Client: The target is subunit rpabc1 of DNA-directed RNA polymerases I, II, and III from Dictyostelium discoideum: MEDINRLLQIRKTVLQMLSDREYIITAYEQEYPRESFVSRENLTMYCVKKDDPTDSIYVFFPDTPKVGVTQIKKYVDIMKDRQANRAIIVVQQNITPFAKQALAEFSQEKKITLEQFNEAELLVNITHHQLVPKHILLTKEEKLELLTRYKMKESQLPRIQTNDPVARYYGLSRGHVVKIVRPSETAGRYITYRLCV

The starting design is an 88-residue minibinder: GPRRAAARDARASRALARLLRRLLRGAARQDTPAVIMVKLLIGYALNYYEQGDGRGAVERARGILRYMPRALSPRERERIDRELRRAQ

Here is the predicted structure of the unmutated complex.
């Protein structure tokens, strides 16, 4: 039996995450009446980036507690039908190493990005916590400008791993640079940069 | 010297990182939102350790330690402590 309140909270966090990744989220998408709930699969989302209509994302909510290769392949086929190159799979239980390998193999073979989150991780939004400063993903142009301005190579930047919870929230890939803005009593704010690795 | 101290810090950070990754893999359906937030914050601090930023990791760890007593019930704190012991 599904806990609808819990699922609606998870969905709310996903919408915040998609909005923070610059996907277009409409007011209707933010409302999900409880009486509309039929299954987890009905929570499926499809969004397009604000400034790039060729950049789209699916969010899937498998009905099965254990996600296997067959279900992943089904989602990949759905993605290909709509030419989406990125998806988030919100799983009920942590996926096995075998399923994680399958995600990686499909990602490489089909040149797509498959992300997964345990649904429990989405009960809260880590970026709203006072210990987590603002993180801003730089564009390719902003990254180049930064490196040129300071006469730096990528390798000289401090790093953030792809498995960092904030990196996962923003869907960072290797090579992305994030600007971190922290408040300061004297300077108003401190700004640092990290390379995703 | 400072090089030897840095090497010891790196080894300690990796050992702590392995322990804490086991805790993070233990995210379970019955974890409360407060417990989940603590686990995510630990992972956030852990990333700083693993990338050699010991000062950043310590600052985040201090913040977590100040947060936990206000955010977690004693039962929730005992559960996290138990999970950490099992991960060893």
């Amino acid at each position: 039996m599904e806990d609808i309140n819990r699922l609606l909270q998870i969905r709310k966090t996903v919408l915040q995450m998609l909005s923070d990744r610059e996907y277009i989220i409409t007011a209707y998408e933010q409302e999900y009446p409880r009486e509309s709930f039929v299954s987890r699969e009905n929570l499926t989302m499809y969004c397009v980036k604000k400034d790039d209509p060729t950049d789209s994302i699916y969010v899937f909510f498998p009905d099965t507690p254990k996600v296997g290769v067959t279900q992943i392949k089904k989602y990949v086929d759905i993605m290909k039908d709509r030419q989406a190159n990125r998806a988030i799979i919100v799983v009920q239980q942590n996926i096995t190493p075998f399923a994680k390998q399958a995600l990686a193999e499909f990602s490489q073979e089909k040149k797509i990005t498959l992300e997964q989150f345990n649904e429990a991780e989405l009960l809260v939004n880590i970026t709203h916590h006072q210990l987590v400063p603002k993180h801003i993903l730089l564009t390719k142009e902003e990254k180049l400008e930064l490196l040129t301005r300071y006469k730096m190579k990528e390798s000289q930047l401090p790093r953030i791993q792809t498995n960092d919870p904030v990196a996962r929230y923003y869907g960072l890939s290797r090579g992305h640079v994030v600007k971190i803005v922290r408040p300061s009593e004297t300077a108003g704010r401190y700004i640092t940069y990290r390379l995703c690795v | 010297g400072p090089r030897r101290a840095a090497a010891r810090d790196a080894r300690a950070s990796r050992a702590l990182a392995r322990l804490l990754r086991r805790l993070l893999r233990g995210a379970a359906r019955q974890d409360t939102p407060a417990v989940i937030m603590v686990k995510l914050l630990i992972g956030y601090a852990l990333n700083y350790y693993e990338q050699g930023d010991g000062r950043g990791a310590v600052e985040r760890a201090r913040g977590i330690l100040r947060y936990m007593p206000r955010a977690l019930s004693p039962r929730e704190r005992e559960r996290i402590d138990r999970e950490l012991r099992r991960a060893q």

Where does it sit?

Consultant: Its second helix lies across a largely hydrophobic target patch that includes Val124, Ile126, Leu131, Val132 and Val166, and reaches a polar region around Arg159, Gln161, Asp164, Arg182 and Arg194. Any residue numbered above 88 is the target's, and lower numbers are the binder's unless stated otherwise. All structures and outcomes here are computed, with nothing measured in a lab.

Client: With the start as our reference, is R21Q+R29Y+L40N+G63Y worth pursuing?

Consultant: No, it is predicted to bind far worse. In the reference, Leu40 on helix 2 rests against target Ile126, while the other three positions only graze the target. Putting polar asparagine on that hydrophobic spot is a plausible cause, but the variant has no reliable modelled placement to inspect.

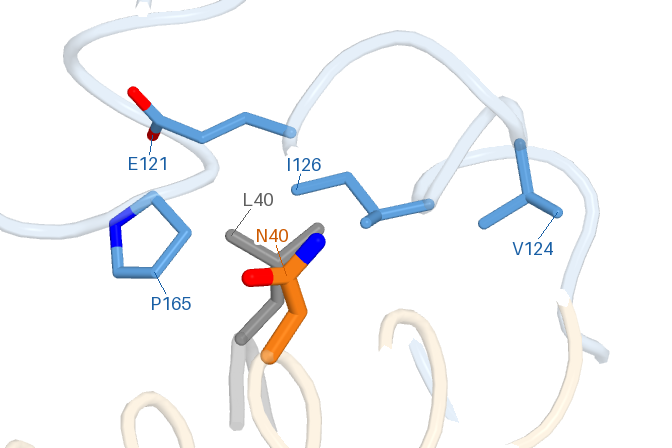
L40N beside target Glu121, Val124, Ile126 and Pro165, with the old side chain gray, the new one orange and target residues blue. Only one of the repeated predictions is pictured each time, with dashes for its possible hydrogen bonds; some don't hold up in repeat predictions, and the text doesn't count them.

Client: If the reference acquires R21L+A27T+R29K+R70T, which way does binding move?

Consultant: Sharply downward, in the prediction. Binder Arg21, Ala27 and Arg29 only brush the target, and Arg70 has no lasting contact. The variant cannot be placed with confidence, and those light contacts don't explain why.

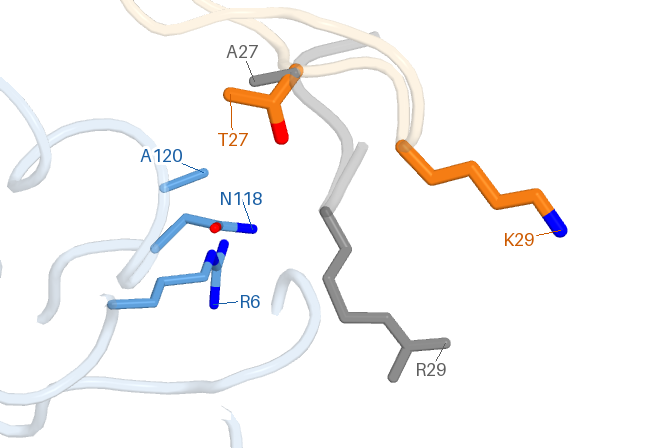
A27T and R29K with target Arg6, Asn118 and Ala120.

Client: Would I36V+Q51N+D53S be a step backward?

Consultant: Yes, predicted binding worsens greatly. Val36 still meets target Ala120 and Glu121, but Asn51 loses glutamine's contacts with Arg159 and Gln161, and Ser53 gives up the loop's salt bridge to Arg194. The damage probably lies at this polar end.

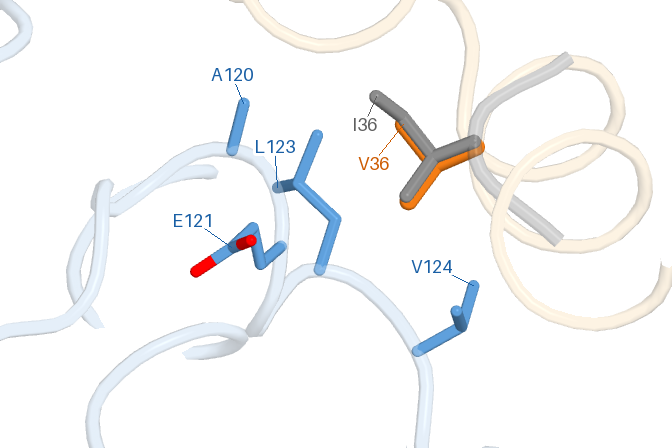
I36V with target Ala120, Glu121, Leu123 and Val124.

Client: Tighter or looser after R60L?

Consultant: Tighter, as modelled, and this becomes the reference. Arg60 on helix 3 holds a positive charge near target Arg182. Leucine only grazes Leu131, so the gain likely comes from removing repulsion. Binder Tyr48 also gains a hydrogen bond to Arg182.

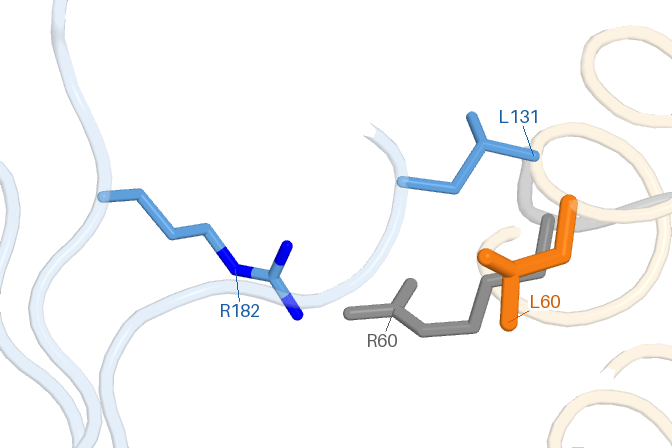
R60L with target Leu131 and Arg182.

Client: I36V+Q51S+G54F+G56D: good idea or bad idea?

Consultant: Good idea; predicted affinity rises, and all four carry forward. Ser51 trades packing against target Arg159 and Gln161 for a hydrogen bond to the Arg159 backbone. Val36 exchanges Leu123 for Val124. On helix 3, Asp56 brings a complementary charge just within reach of Arg182, while Phe54 finds no regular partner. The credit can't be assigned to any one substitution.

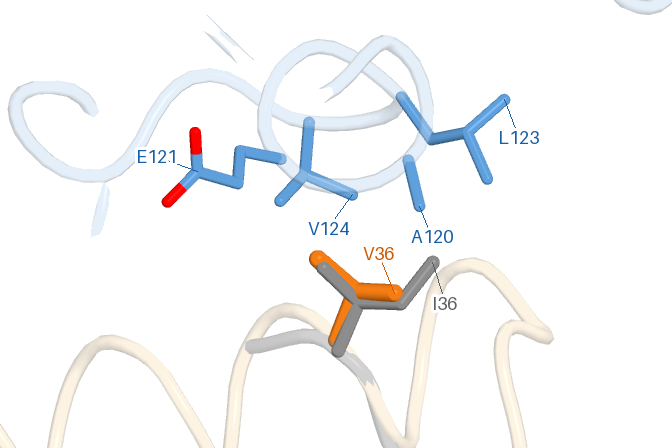
I36V among target Ala120, Glu121, Leu123 and Val124.

Client: Is N47S+Y48Q+G63E worth pursuing?

Consultant: No, computed binding is far worse. Tyr48 hydrogen-bonds to target Arg182 and lies against Arg194, whereas glutamine offers only a hydrogen bond to Arg194. Ser47 bonds to Asp164 but leaves Gln161, and Glu63 puts a charge against hydrophobic Leu131. Any of these could contribute.

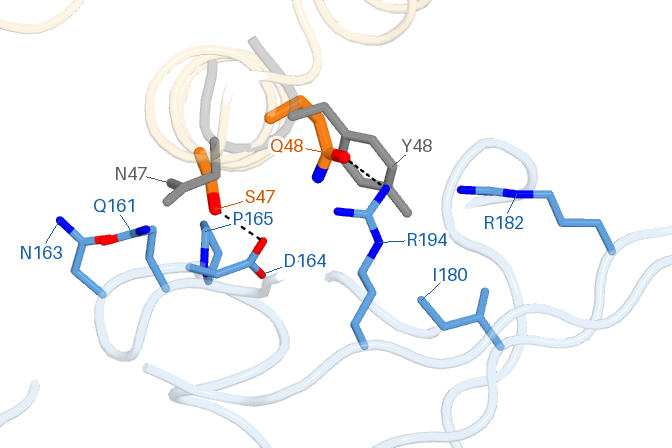
N47S and Y48Q with target Gln161, Asp164, Arg182, Arg194 and their neighbours.

Client: Suppose the reference acquires G43K+Y48Q+R70E. Where does binding go?

Consultant: Downward, by the prediction. Lys43 on helix 2 adds a salt bridge to target Glu121 and leans on Pro165, which glycine hardly reaches. Position 70 stays out of contact. Gln48 bonds to Asp164 and Arg194, but losing the tyrosine seems to outweigh the additions.

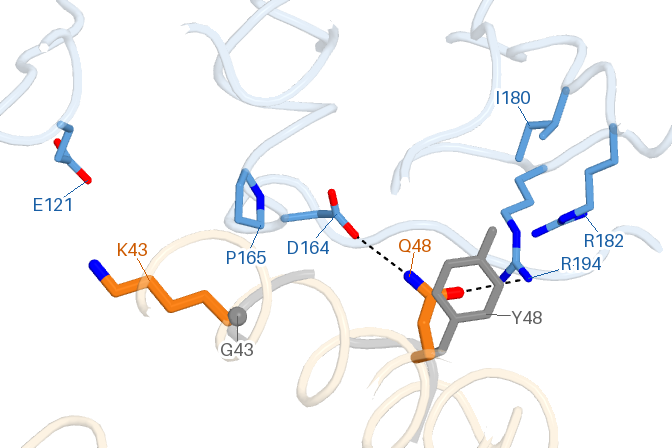
Y48Q and G43K with target Glu121, Asp164, Pro165, Ile180, Arg182 and Arg194.

Client: Would D31N+S51N+L60V+R62E be a step backward?

Consultant: More like standing still in predicted binding, so the reference stays. Asn51 keeps the backbone bond to target Arg159 and adds a hydrogen bond to Gln161, while Asn31 eases away from Ala120. Val60 skims Leu131 as leucine does, and position 62 remains off the interface.

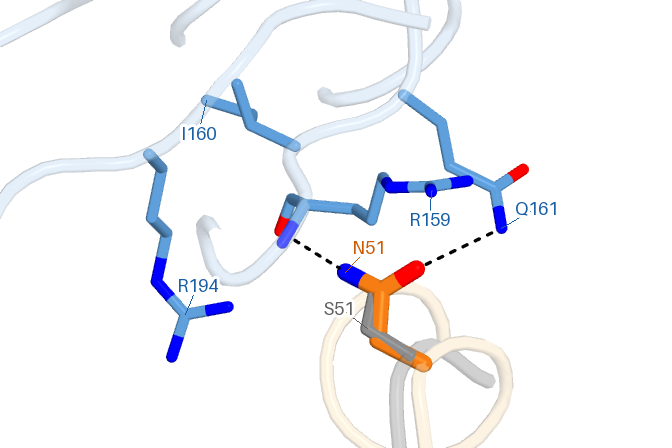
S51N with target Arg159, Ile160, Gln161 and Arg194.

Client: Tighter or looser after P33E+G43M+S51Q?

Consultant: Neither, as computed. Glu33 and Met43 turn glancing contacts with target Val124 and Pro165 into packing. Gln51 replaces serine's backbone bond with another hydrogen bond to Arg159 and also rests on Gln161. Extra contacts need not improve a design, and these aren't kept.

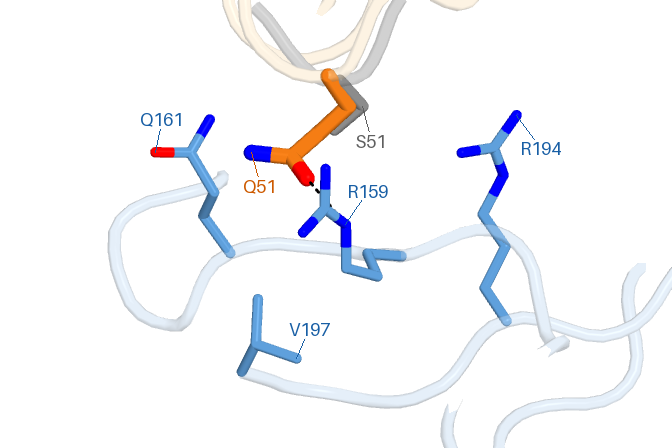
S51Q with target Arg159, Gln161, Arg194 and Val197.

Client: Y48Q alone: good idea or bad idea?

Consultant: Bad idea; predicted binding drops steeply. Glutamine hydrogen-bonds to target Asp164 and Arg194, but loses the Arg182 bond and the ring's packing on Arg194. Binder Leu41 and Tyr44 also lose touch with Leu131 and His135, respectively. An aromatic ring with a hydroxyl probably suits these arginines better than a flexible amide, which fits all three trials containing Y48Q.

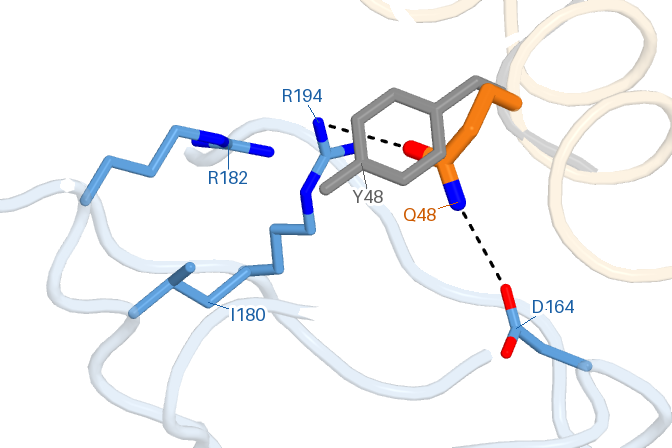
Y48Q with target Asp164, Ile180, Arg182 and Arg194.

Client: Is D9L+D31N+P69E worth pursuing?

Consultant: Yes, it is predicted to bind slightly better and becomes the reference. Loop residue 31 sits against target Ala120 either way, and positions 9 and 69 have no persistent contact. Binder Glu50 regains a hydrogen bond to Gln161, but the substituted residues' own contacts don't explain the gain.

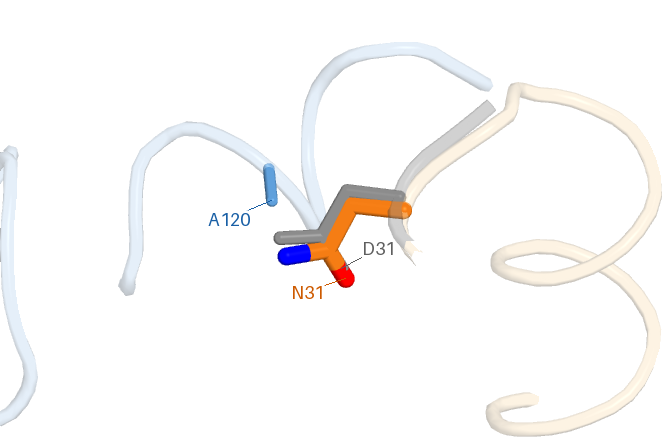
D31N with target Ala120.

Client: If we add L41H+Y67L+R70H, which way does binding move?

Consultant: Far downward, by the prediction, with no dependable placement. In the reference, Leu41 nestles among target Ile126, His129 and Leu131, Tyr67 rests on His129, and Arg70 brushes Gln130. Polar histidine may fit poorly in leucine's place, though losing the Tyr67 ring could also matter.

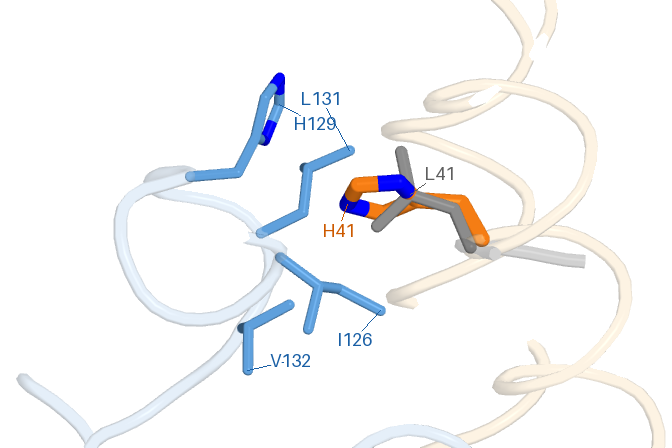
L41H with target Ile126, His129, Leu131 and Val132.

Client: Would N31D be a step backward?

Consultant: No, modelled binding stands still, and Asn31 stays. Amide and acid both lie against target Ala120, so charge seems unimportant here. Binder Glu50 loses its bond to Gln161 at no evident cost, which argues against that bond explaining the earlier slight gain.

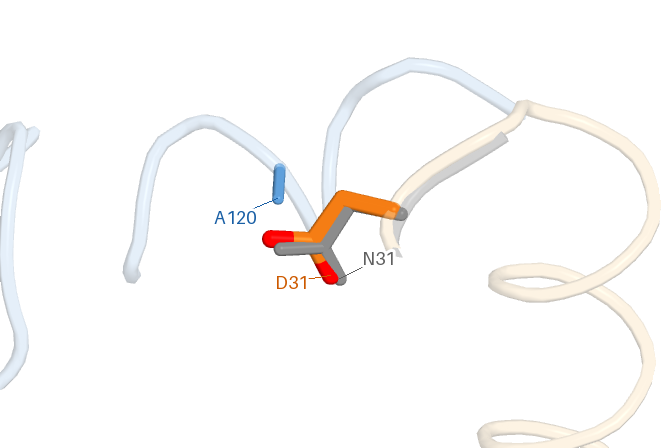
N31D with target Ala120.

Client: Tighter or looser after N31T+Y44I+N47W+D53W?

Consultant: Much looser, as predicted. Tyr44 on helix 2 spans target Val132, Pro133, His135 and Val166; isoleucine keeps only Val166 of these and shifts to Ile126 and Pro165. Trp53 trades the Arg194 salt bridge for packing, Trp47 adds Asn163, and Thr31 stays on Ala120. The added bulk apparently can't replace the tyrosine's reach or the charge pair, though neither is isolated.

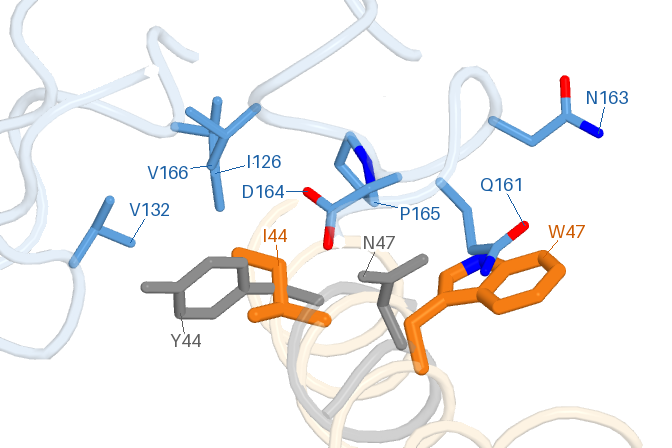
Y44I and N47W with target Ile126, Val132, Gln161, Asn163, Asp164, Pro165 and Val166.

Client: A12R+L84A+R86K: good idea or bad idea?

Consultant: Neither; expected binding holds steady, and the reference is unchanged. These positions on helices 1 and 4 have no sustained target contact before or after.

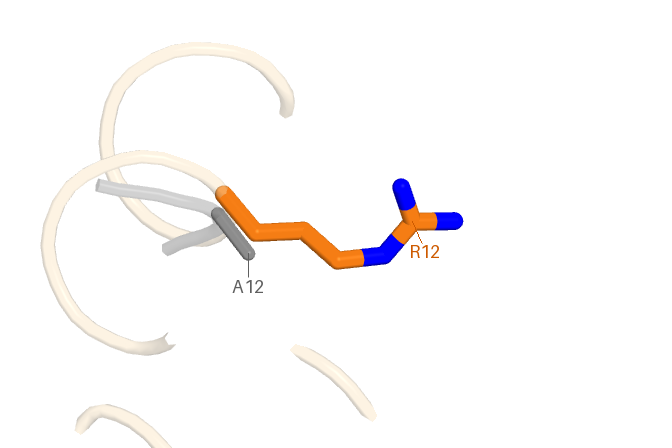
A12R, with no target residue near enough to draw.

Client: Is R3D+T32S+S51N worth pursuing?

Consultant: Not for binding, which is predicted to stay about the same. Positions 3 and 32 don't engage the target. Ser51 simply rests on target Arg159 in this reference, and asparagine adds hydrogen bonds to that backbone and to Gln161. Such bonds may do little more than replace those made with water.

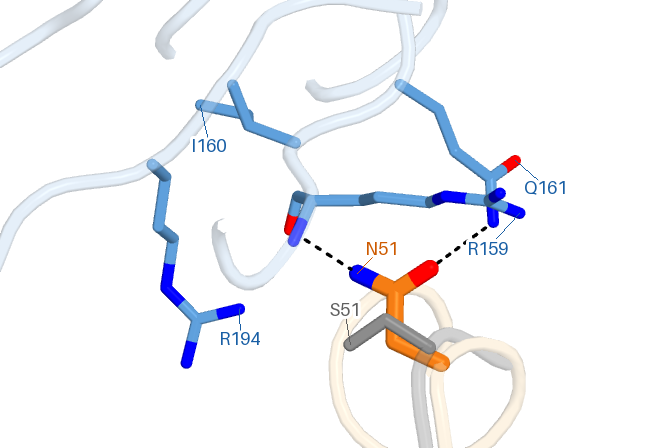
S51N beside target Arg159, Ile160, Gln161 and Arg194.

Client: If the reference takes on V36K+M37H+N47S, where does binding go?

Consultant: Steeply downward, as computed. Lys36 moves from target Ala120 and Glu121 to Leu123 and Val124. His37 lacks methionine's contact with Ile126, and binder Leu41 loses Ile126 too. Ser47 again bonds to Asp164 and leaves Gln161. Poorer coverage of the hydrophobic patch is a likely contributor.

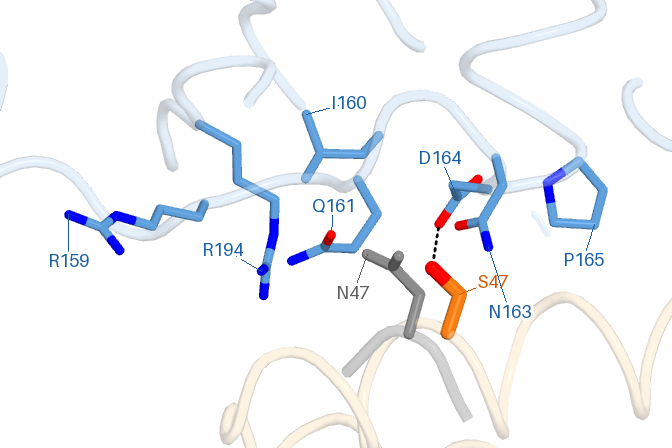
N47S with target Gln161, Asn163, Asp164, Pro165 and their neighbours.

Client: Would R62E be a step backward?

Consultant: No, predicted binding stays level, and the reference stands. Neither side chain at this helix 3 position holds on to the target. Unlike Arg60, Arg62 shows no close like charge on the target, so there is presumably no repulsion to relieve.

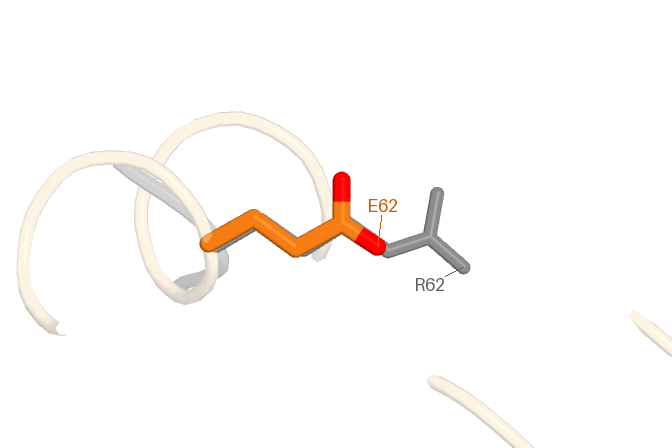
R62E, with no target residue close enough to show.

Client: Which design ranks highest overall?

Consultant: The one carrying D9L+D31N+I36V+Q51S+G54F+G56D+R60L+P69E, with a confidently modelled interface and far better predicted binding than the start: GPRRAAARLARASRALARLLRRLLRGAARQNTPAVVMVKLLIGYALNYYESGDFRDAVELARGILRYMERALSPRERERIDRELRRAQ

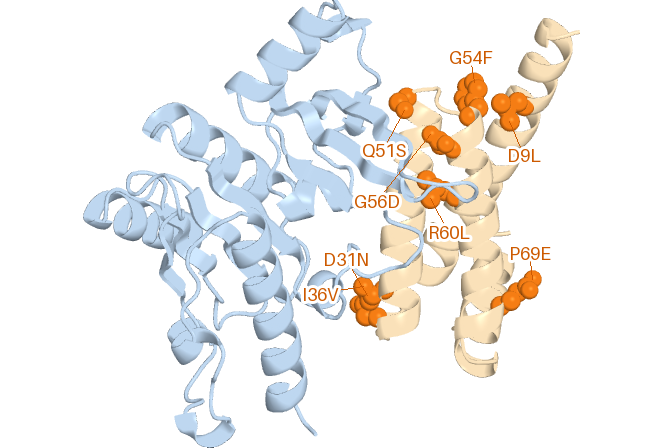
The whole final complex, with the target pale blue, the binder pale orange and side chains that differ from the start as orange spheres.

Client: So what does this target want from a binder?

Consultant: The predictions favor an interface carried by helix 2. One end presents nonpolar side chains: Val36 against target Ala120 and Glu121, and Met37, Leu40 and Leu41 around Ile126, with Tyr67 from helix 3 on His129. In the middle, aromatic Tyr44 reaches from Val132 and His135 to Val166.

At the arginine-rich end, they favor Tyr48 against target Arg182 and Arg194, acidic Asp53 paired with Arg194, Asn47 beside Gln161 and Asp164, and an uncharged residue such as leucine at 60. The evidence is cleanest for positions 48 and 60, where single substitutions isolate the effect; the rest is inferred from combinations. Position 51 can accommodate serine, asparagine or glutamine, depending on the accompanying substitutions.

Avoid placing a positive charge near target Arg182, putting polar residues on the Ile126 patch, or trading the tyrosine rings and the salt bridge for contacts that merely look more numerous.